The target is a bacterial P-II family nitrogen regulator: MKKVSIIYSATIFEEMKKALEDIGIKAYSIIPTVYGKGLSTQPRFDSHVWPGKNQMIIIICDEKSSNLILDEVNQLRKKFPKEGIIGYIENIDDITEHEKINPLQ

The starting antibody Fv, its heavy chain (HC) and light chain (LC) each numbered sequentially: VH: QVQLQQSGPELVKPGASVKISCKASGYTFTDYDMSWVKQRPGEGPEWIGRIDPEDGETSSTGKFKDKATLTADKSSNTAYIHLSSLTSEDSAVYFCARQVLDSPLDYWGQGTTLTVSS VL: DIQMTQSPASLSASVGEAVTITCRLSENHALSGAWYQQKQGKSPQLLVYRAYHLDEGVPSRFSGSGSGTQFSLKINSLQPEDFGTYYCQHSKNGRFTFGGGTKLEIK

A model of the two together, with the target as the first chain:
């Protein structure tokens, strides 16, 4: 099992959602507010002084799916090179009994 | 170990209908769409359509929309293709294949040979 | 719709040679390509997905590439078990299309 994490600017949420849905992702979890400071000249702290925020998408999936997702995230990085999009894959050593990552629906 | 076990070969007359089964094991059946693929002798594979076993939603090409009906039974982990109004053009091997997102078909059933003979 | 042409249709090669099979698209979508191997009387088996990724258990002598409107499968140092038929596949907007095939035979 793999965990894919994607950190991106909230301003491109609809593009991110569409990109993931276009490759067949039907279930994911979102951390709706992530504060960040990078190599850009302006932080994103969702404040009056530093407006904007990041979001984080978490997808638990098999290895093939994780590779498809990361490839799609790399395409979005090329399309939005200044948004600081980052995605990464982690191994999951153990997980609860198998079910989809969005069990609350 | 992922396995897709299809029902056995079928010999039918023109105008009949047939239902081919594909029993899945070794993974969570509802986590992956199931594709169906037709292959006539000496030809390449031809994608028929897919079903989401979770909600029963299907999509198929216009060519097969009135020929093939896809269903799935979550309780038995089995997908089905129903082929109607059979002609000699329907003689082929039919495969089920597990679909990873909207892209590769990573595990395939052994195939079911359908022969439509007048 | 995306049109797809696989070439060559047949290919003869000796054990130890390298071969390349190519699939061309009418649109710039080569990175969505996949490759399958089919032995006589058997199901297709996935080799490469997303143009570059080898499926689990596929020998490293297989490699995929793709850019623009073309994606390719290369087999370095052919082995006896590599002879068979190869198919490319592309997907877009929920539609799957397979190539016409390449029959790889012993020279």
């Amino acid at each position: 099992m793999k965990k894919v994490s994607i950190i991106y600017s909230a301003t491109i949420f609809e593009e991110m959602k569409k990109a993931l849905e276009d490759i067949g992702i039907k279930a994911y979890s979102i951390i709706p507010t992530v504060y960040g400071k990078g190599l850009s000249t302006q932080p994103r702290f969702d404040s009056h002084v530093w407006p904007g925020k990041n979001q984080m998408i978490i997808i638990i999936c098999d290895e093939k799916s994780s590779n498809l997702i990361l490839d799609e995230v790399n395409q979005l990085r090329k399309k939005f090179p200044k948004e600081g999009i980052i995605g990464y894959i982690e191994n999951i050593d153990d997980i609860t009994e198998h079910e989809k990552i969005n069990p609350l629906q | 170990q992922v396995q897709l076990q299809q029902s056995g070969p079928e010999l039918v007359k023109p105008g009949a209908s047939v239902k081919i089964s594909c029993k899945a094991s070794g993974y969570t059946f509802t986590d992956y769409d199931m594709s169906w693929v037709k292959q006539r002798p000496g030809e390449g594979p031809e994608w028929i359509g897919r079903i989401d076993p979770e909600d029963g939603e299907t999509s198929s090409t216009g060519k097969f929309k009135d020929k093939a009906t896809l269903t799935a039974d979550k309780s038995s982990n089995t997908a089905y293709i129903h082929l109607s109004s059979l002609t000699s053009e329907d003689s082929a091997v039919y495969f089920c294949a597990r679909q990873v997102l909207d892209s590769p078909l990573d595990y395939w059933g052994q195939g079911t040979t359908l022969t439509v003979s007048s | 719709d995306i049109q797809m042409t696989q070439s060559p249709a047949s290919l003869s090669a000796s054990v130890g040679e390298a071969v390349t099979i190519t699939c061309r698209l009418s649109e710039n979508h080569a990175l969505s390509g996949a490759w399958y191997q089919q032995k006589q009387g058997k199901s297709p088996q996935l080799l490469v997905y997303r143009a570059y990724h080898l499926d689990e258990g596929v020998p490293s002598r297989f490699s995929g590439s793709g850019s623009g409107t073309q994606f390719s499968l290369k087999i370095n140092s052919l082995q006896p078990e590599d002879f068979g038929t190869y198919y490319c596949q592309h997907s877009k907007n929920g539609r799957f299309t397979f190539g016409g095939g390449t029959k790889l035979e012993i020279k």

Every structure and every effect on binding here is a computational prediction, not a measurement.

Problem: The first candidate combines HC D52Q and D106E. HC Asp52 forms a salt bridge with target Lys26, and HC Asp106 with target Lys64. Does the pair damage binding?

Solution: It does; predicted binding suffers badly, and the starting design remains the baseline. No reliable bound structure emerges. Removing one charge while lengthening the other acid may upset the lysine pairings, but the two effects can't be separated.

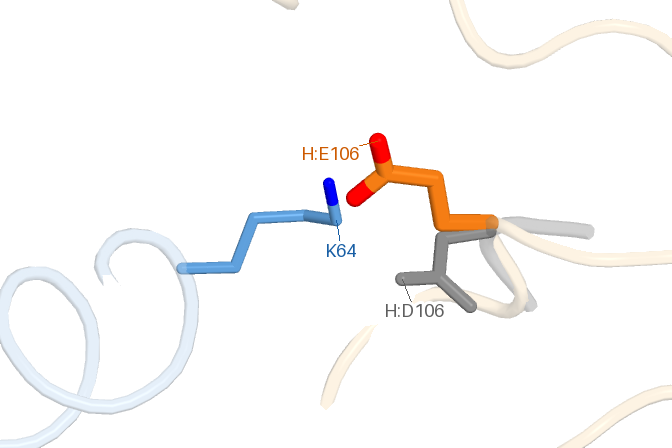
HC D106E beside target Lys64, overlaid on the baseline pose, with the old side chain gray, the new one orange and the target blue. The close-ups each come from a single predicted structure, whose polar contacts are dashed; the text follows the consensus of the predictions, so the two can differ.

Problem: HC Val100 rests against target Lys64 and Ser65. HC Asp102 touches target Ile23 and Gly24, with a backbone-to-backbone hydrogen bond to the former. What's the effect of HC V100I plus D102Y?

Solution: Positive, by prediction, and this becomes the baseline. Both positions keep their contacts, although HC Arg98 now sits near the similarly charged target Lys64. Larger, more hydrophobic side chains may fill the site better, and the backbone bond needs no aspartate. Either substitution could be responsible.

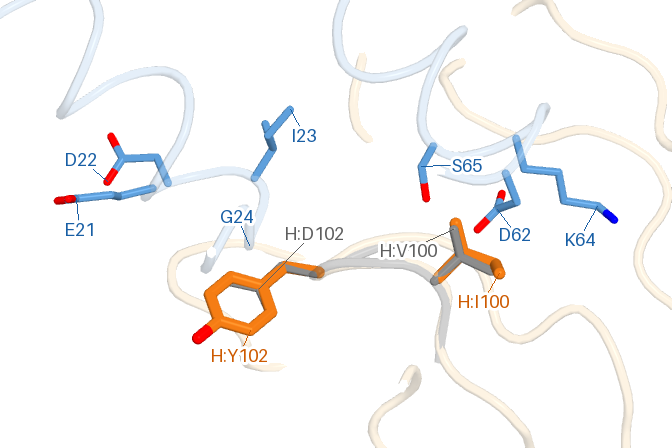
HC V100I and D102Y with target Ile23, Gly24, Lys64, Ser65 and neighbors.

Problem: LC His29 has no stable target contact, while LC Leu31 lies against target Gln75. How would you summarise the consequence of LC H29R with L31H?

Solution: Reduced binding is predicted, so neither is kept. The antibody can't be placed with confidence, leaving the cause unclear.

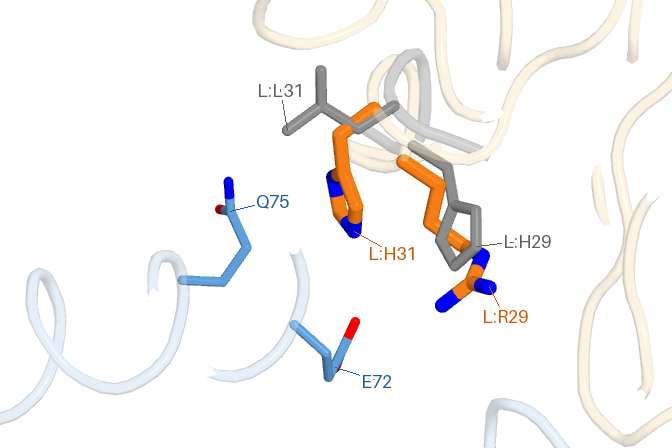
LC H29R and L31H with target Glu72 and Gln75.

Problem: HC Thr28 grazes target His98, and HC Ile100 sits against target Lys64 and Ser65. Do HC T28K and I100K together harm binding?

Solution: They do; modelled binding falls sharply, and the baseline stands. There is no dependable complex to inspect. A new lysine beside target Lys64 could plausibly be repelled, though the substitution at HC position 28 may contribute.

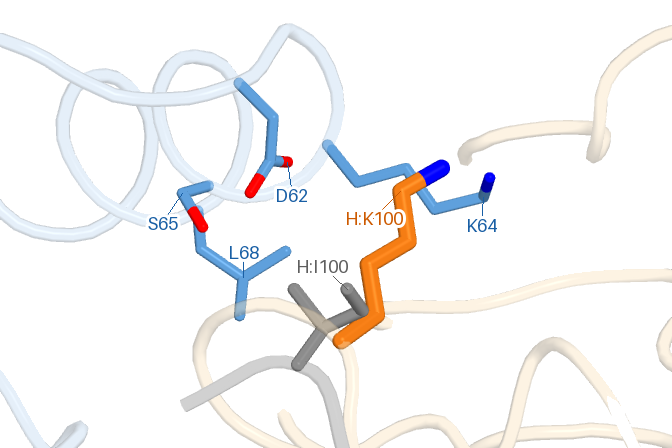
HC I100K overlaid on the baseline pose, with target Asp62, Lys64, Ser65 and Leu68.

Problem: What's the effect of LC L31H alone, replacing the leucine that touches target Gln75?

Solution: Neutral in the prediction, and it isn't carried forward. Histidine also touches target Gln75, and LC Arg50 picks up contact with target Leu68. The position seems to accept either residue, which points to LC H29R, or the combination, for the earlier loss.

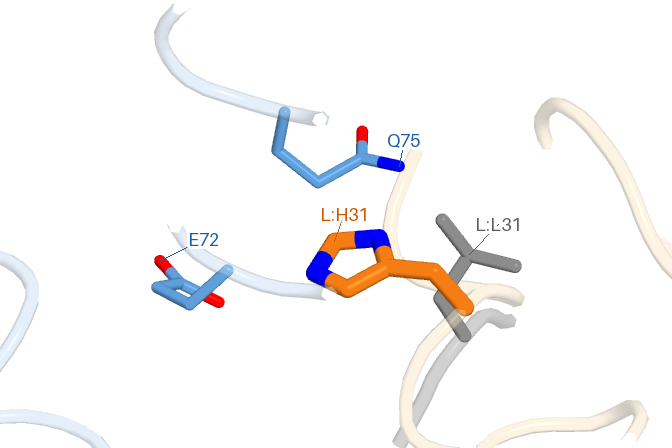
LC L31H near target Glu72 and Gln75.

Problem: HC Tyr32 leans on target Asp62 and hydrogen-bonds to it. What is the binding consequence of HC Y32R?

Solution: Greatly reduced predicted binding, with no convincing bound arrangement, so tyrosine stays. Arginine facing an aspartate looks attractive on paper, but its charge probably can't replace the fit of a rigid ring and a well-placed hydroxyl.

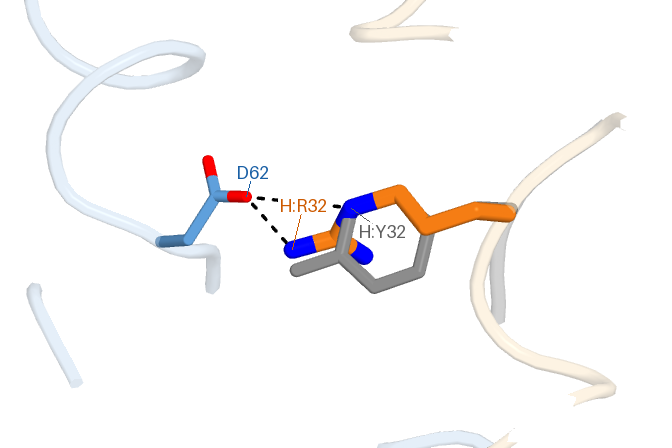
HC Y32R beside target Asp62.

Problem: HC Pro104 only brushes target Leu68, and LC Arg95 makes no lasting target contact. Does combining HC P104F with LC R95L damage binding?

Solution: It doesn't; predicted binding improves, and both join the baseline. HC Phe104 packs against target Lys64 and Leu68, while LC Leu95 still has no steady partner. HC Ile100 loses target Ser65, and HC Arg50 ends up near the positive target Lys26. The ring may help by covering leucine and the greasy stem of lysine, but an indirect LC contribution can't be excluded.

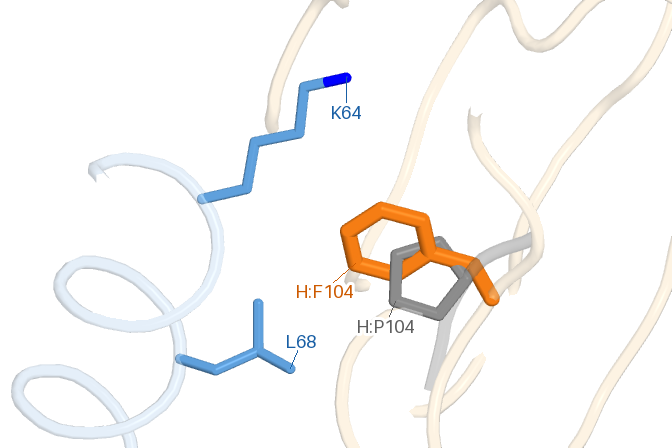
HC P104F with target Lys64 and Leu68.

Problem: HC Thr28 now rests on target His98, and HC Leu101 touches target Ile23, Gly24, Ile25, Ser65 and Leu68. What's the effect of HC T28M plus L101I?

Solution: Strongly negative, as computed, so the pair is dropped. HC Met28 reaches target His98, Glu99 and Ile101, while HC Ile101 keeps all of leucine's partners except target Ser65. Branching close to the backbone may strain the CDR-H3 loop, or methionine may crowd its surroundings. The contacts don't settle which.

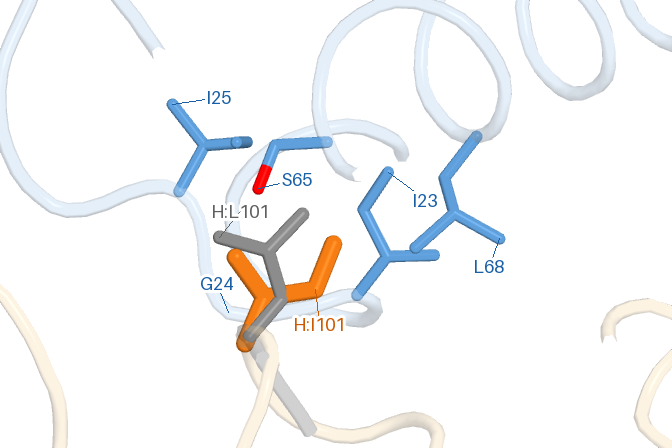
HC L101I among target Ile23, Gly24, Ile25, Ser65 and Leu68.

Problem: HC Asp33 forms a salt bridge with target Lys26. How would you sum up HC D33S?

Solution: Essentially unaltered predicted binding, and the baseline holds. Serine makes no stable contact, but HC Arg50 is no longer close to target Lys26. Less repulsion may offset the lost attraction.

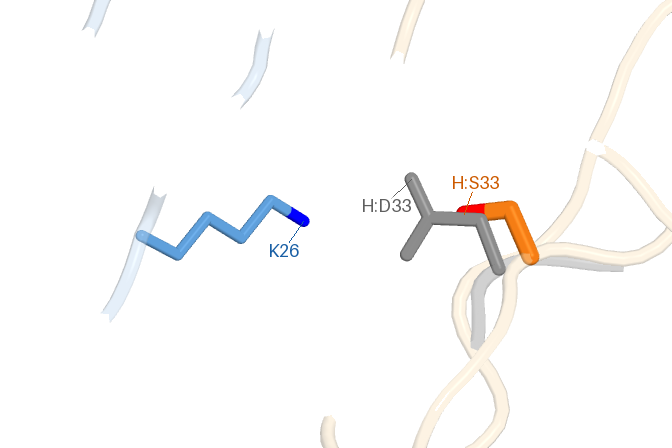
HC D33S beside target Lys26.

Problem: HC Asp52 supplies the other salt bridge to target Lys26. Does HC D52L hurt binding?

Solution: It doesn't; modelled binding is stable, though the candidate isn't adopted. Leucine lies against the lysine instead, and HC Leu101 loses touch with target Ile23. With HC Asp33 still present, nonpolar contact can apparently stand in for this bridge.

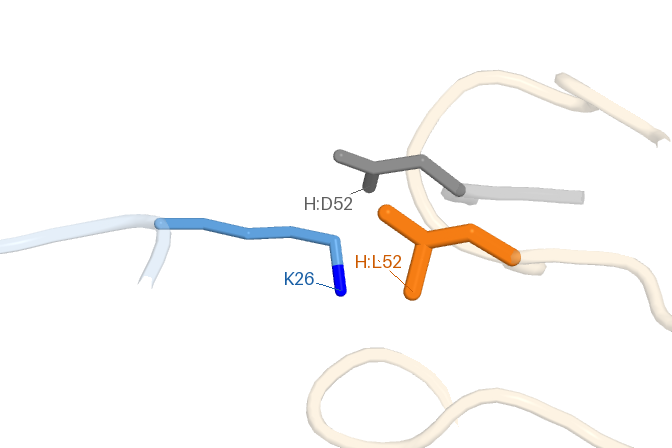
HC D52L beside target Lys26.

Problem: HC Asp31 makes only glancing contact with target His98. What does HC D31N do?

Solution: Little, in terms of predicted binding, so the baseline is unchanged. Asparagine skims target Lys100, Asn102, Pro103 and Leu104, probably too lightly to matter.

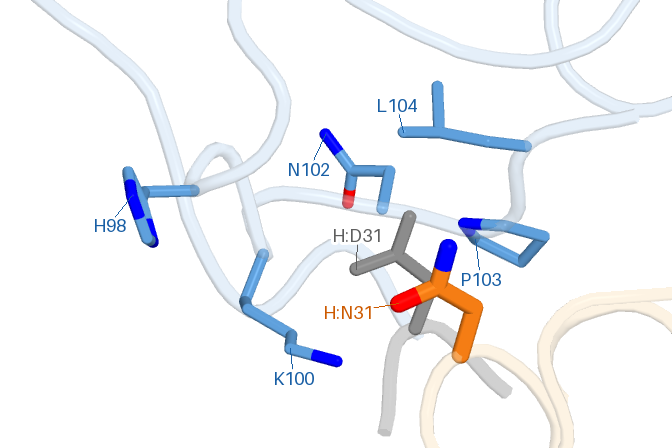
HC D31N with target His98, Lys100, Asn102, Pro103 and Leu104.

Problem: LC His53 sits against target Asn67 and hydrogen-bonds to target Asp71. What is the consequence of LC H53N?

Solution: Weaker binding is expected, and histidine is retained. Asparagine loses the hydrogen bond and scarcely reaches target Asn67, while LC Tyr49 loses contact with target Leu68. The smaller amide seems to lack the ring's reach and packing surface.

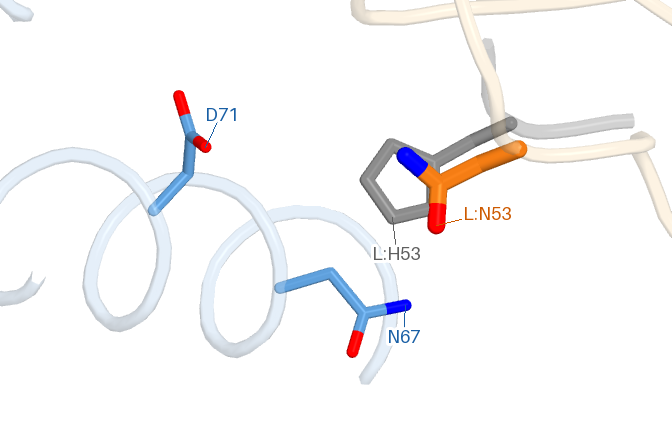
LC H53N with target Asn67 and Asp71.

Problem: Back at HC Asp31, which brushes target His98, does HC D31T damage binding?

Solution: It doesn't; computed binding is about level, and the baseline stays. Threonine finds no steady partner. A second neutral replacement suggests that this position contributes little.

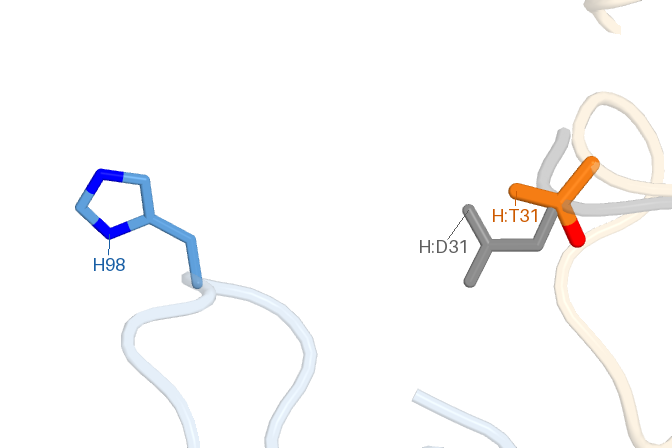
HC D31T near target His98.

Problem: HC Leu101 contacts target Ile23, Gly24, Ile25, Ser65 and Leu68. What's the effect of removing its side chain with HC L101G?

Solution: Positive, the prediction says, making this the baseline. Glycine only grazes target Ile23, Gly24 and Leu68. HC Ile100 regains target Ser65, while HC Phe104 and LC Tyr49 lose target Leu68. These thinner contacts don't explain the gain, though glycine's flexibility might let the loop settle more comfortably.

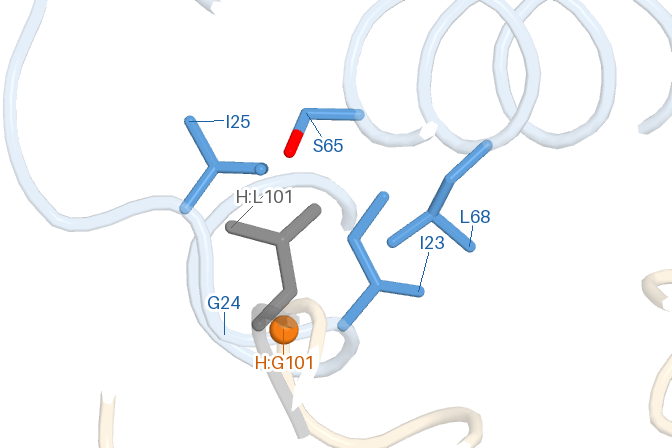
HC L101G among target Ile23, Gly24, Ile25, Ser65 and Leu68.

Problem: HC Gly101 lightly touches target Ile23, Gly24 and Leu68, and LC His53 still engages target Asn67 and Asp71. How would you summarise HC G101D with LC H53F?

Solution: Sharply reduced predicted binding, without a trustworthy bound structure, and neither is kept. Aspartate would bring charge to a largely nonpolar patch, and phenylalanine can't make histidine's hydrogen bond. Either or both could account for the drop.

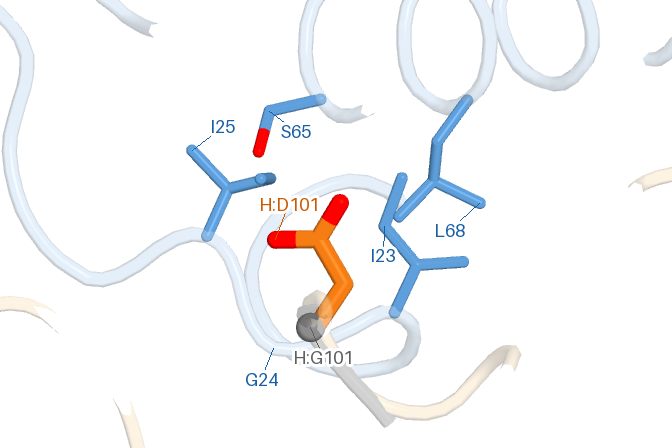
HC G101D overlaid on the baseline pose, with target Ile23, Gly24, Ile25, Ser65 and Leu68.

The best design carries HC V100I, L101G, D102Y and P104F, plus LC R95L. It is predicted to bind far better than the start, with moderate confidence in the modelled interface.

Its sequence is: VH: QVQLQQSGPELVKPGASVKISCKASGYTFTDYDMSWVKQRPGEGPEWIGRIDPEDGETSSTGKFKDKATLTADKSSNTAYIHLSSLTSEDSAVYFCARQIGYSFLDYWGQGTTLTVSS VL: DIQMTQSPASLSASVGEAVTITCRLSENHALSGAWYQQKQGKSPQLLVYRAYHLDEGVPSRFSGSGSGTQFSLKINSLQPEDFGTYYCQHSKNGLFTFGGGTKLEIK

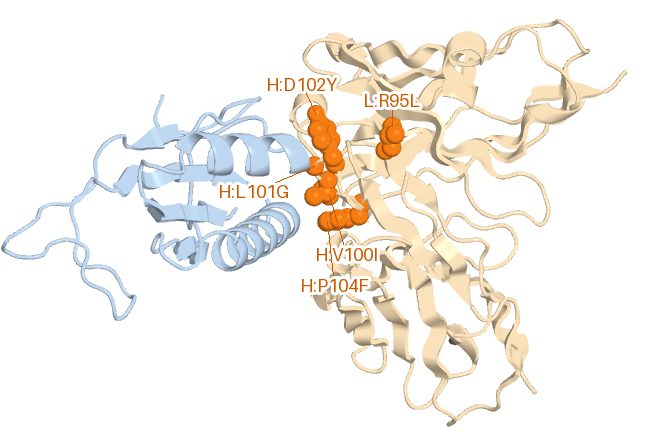
The final complex, with the target pale blue, the binder pale orange and side chains that differ from the start as orange spheres.

Against this target, the predictions favor hydrophobic and aromatic side chains around a glycine in CDR-H3. HC Ile100 and Phe104 cover target Lys64, while HC Tyr102 lies across target Ile23, Gly24 and Lys26 and keeps its backbone hydrogen bond. Of the retained substitutions, only HC L101G shows its benefit in isolation.

Around that loop, they favor keeping polar rings that hydrogen-bond to acids: HC Tyr32 for target Asp62, and LC His53 for target Asp71. The best design also retains salt bridges from HC Asp106 and LC Asp55 to target Lys64, and from LC Arg50 to target Asp71, though none is tested alone. There is more freedom at HC position 31 and LC position 31, and either bridge to target Lys26 appears individually dispensable.

The substitutions to avoid on predicted binding are HC Y32R and LC H53N. On the weaker evidence of paired changes, be wary too of lysine at HC position 100, isoleucine or aspartate at HC position 101, a longer acid at HC position 106, and arginine at LC position 29.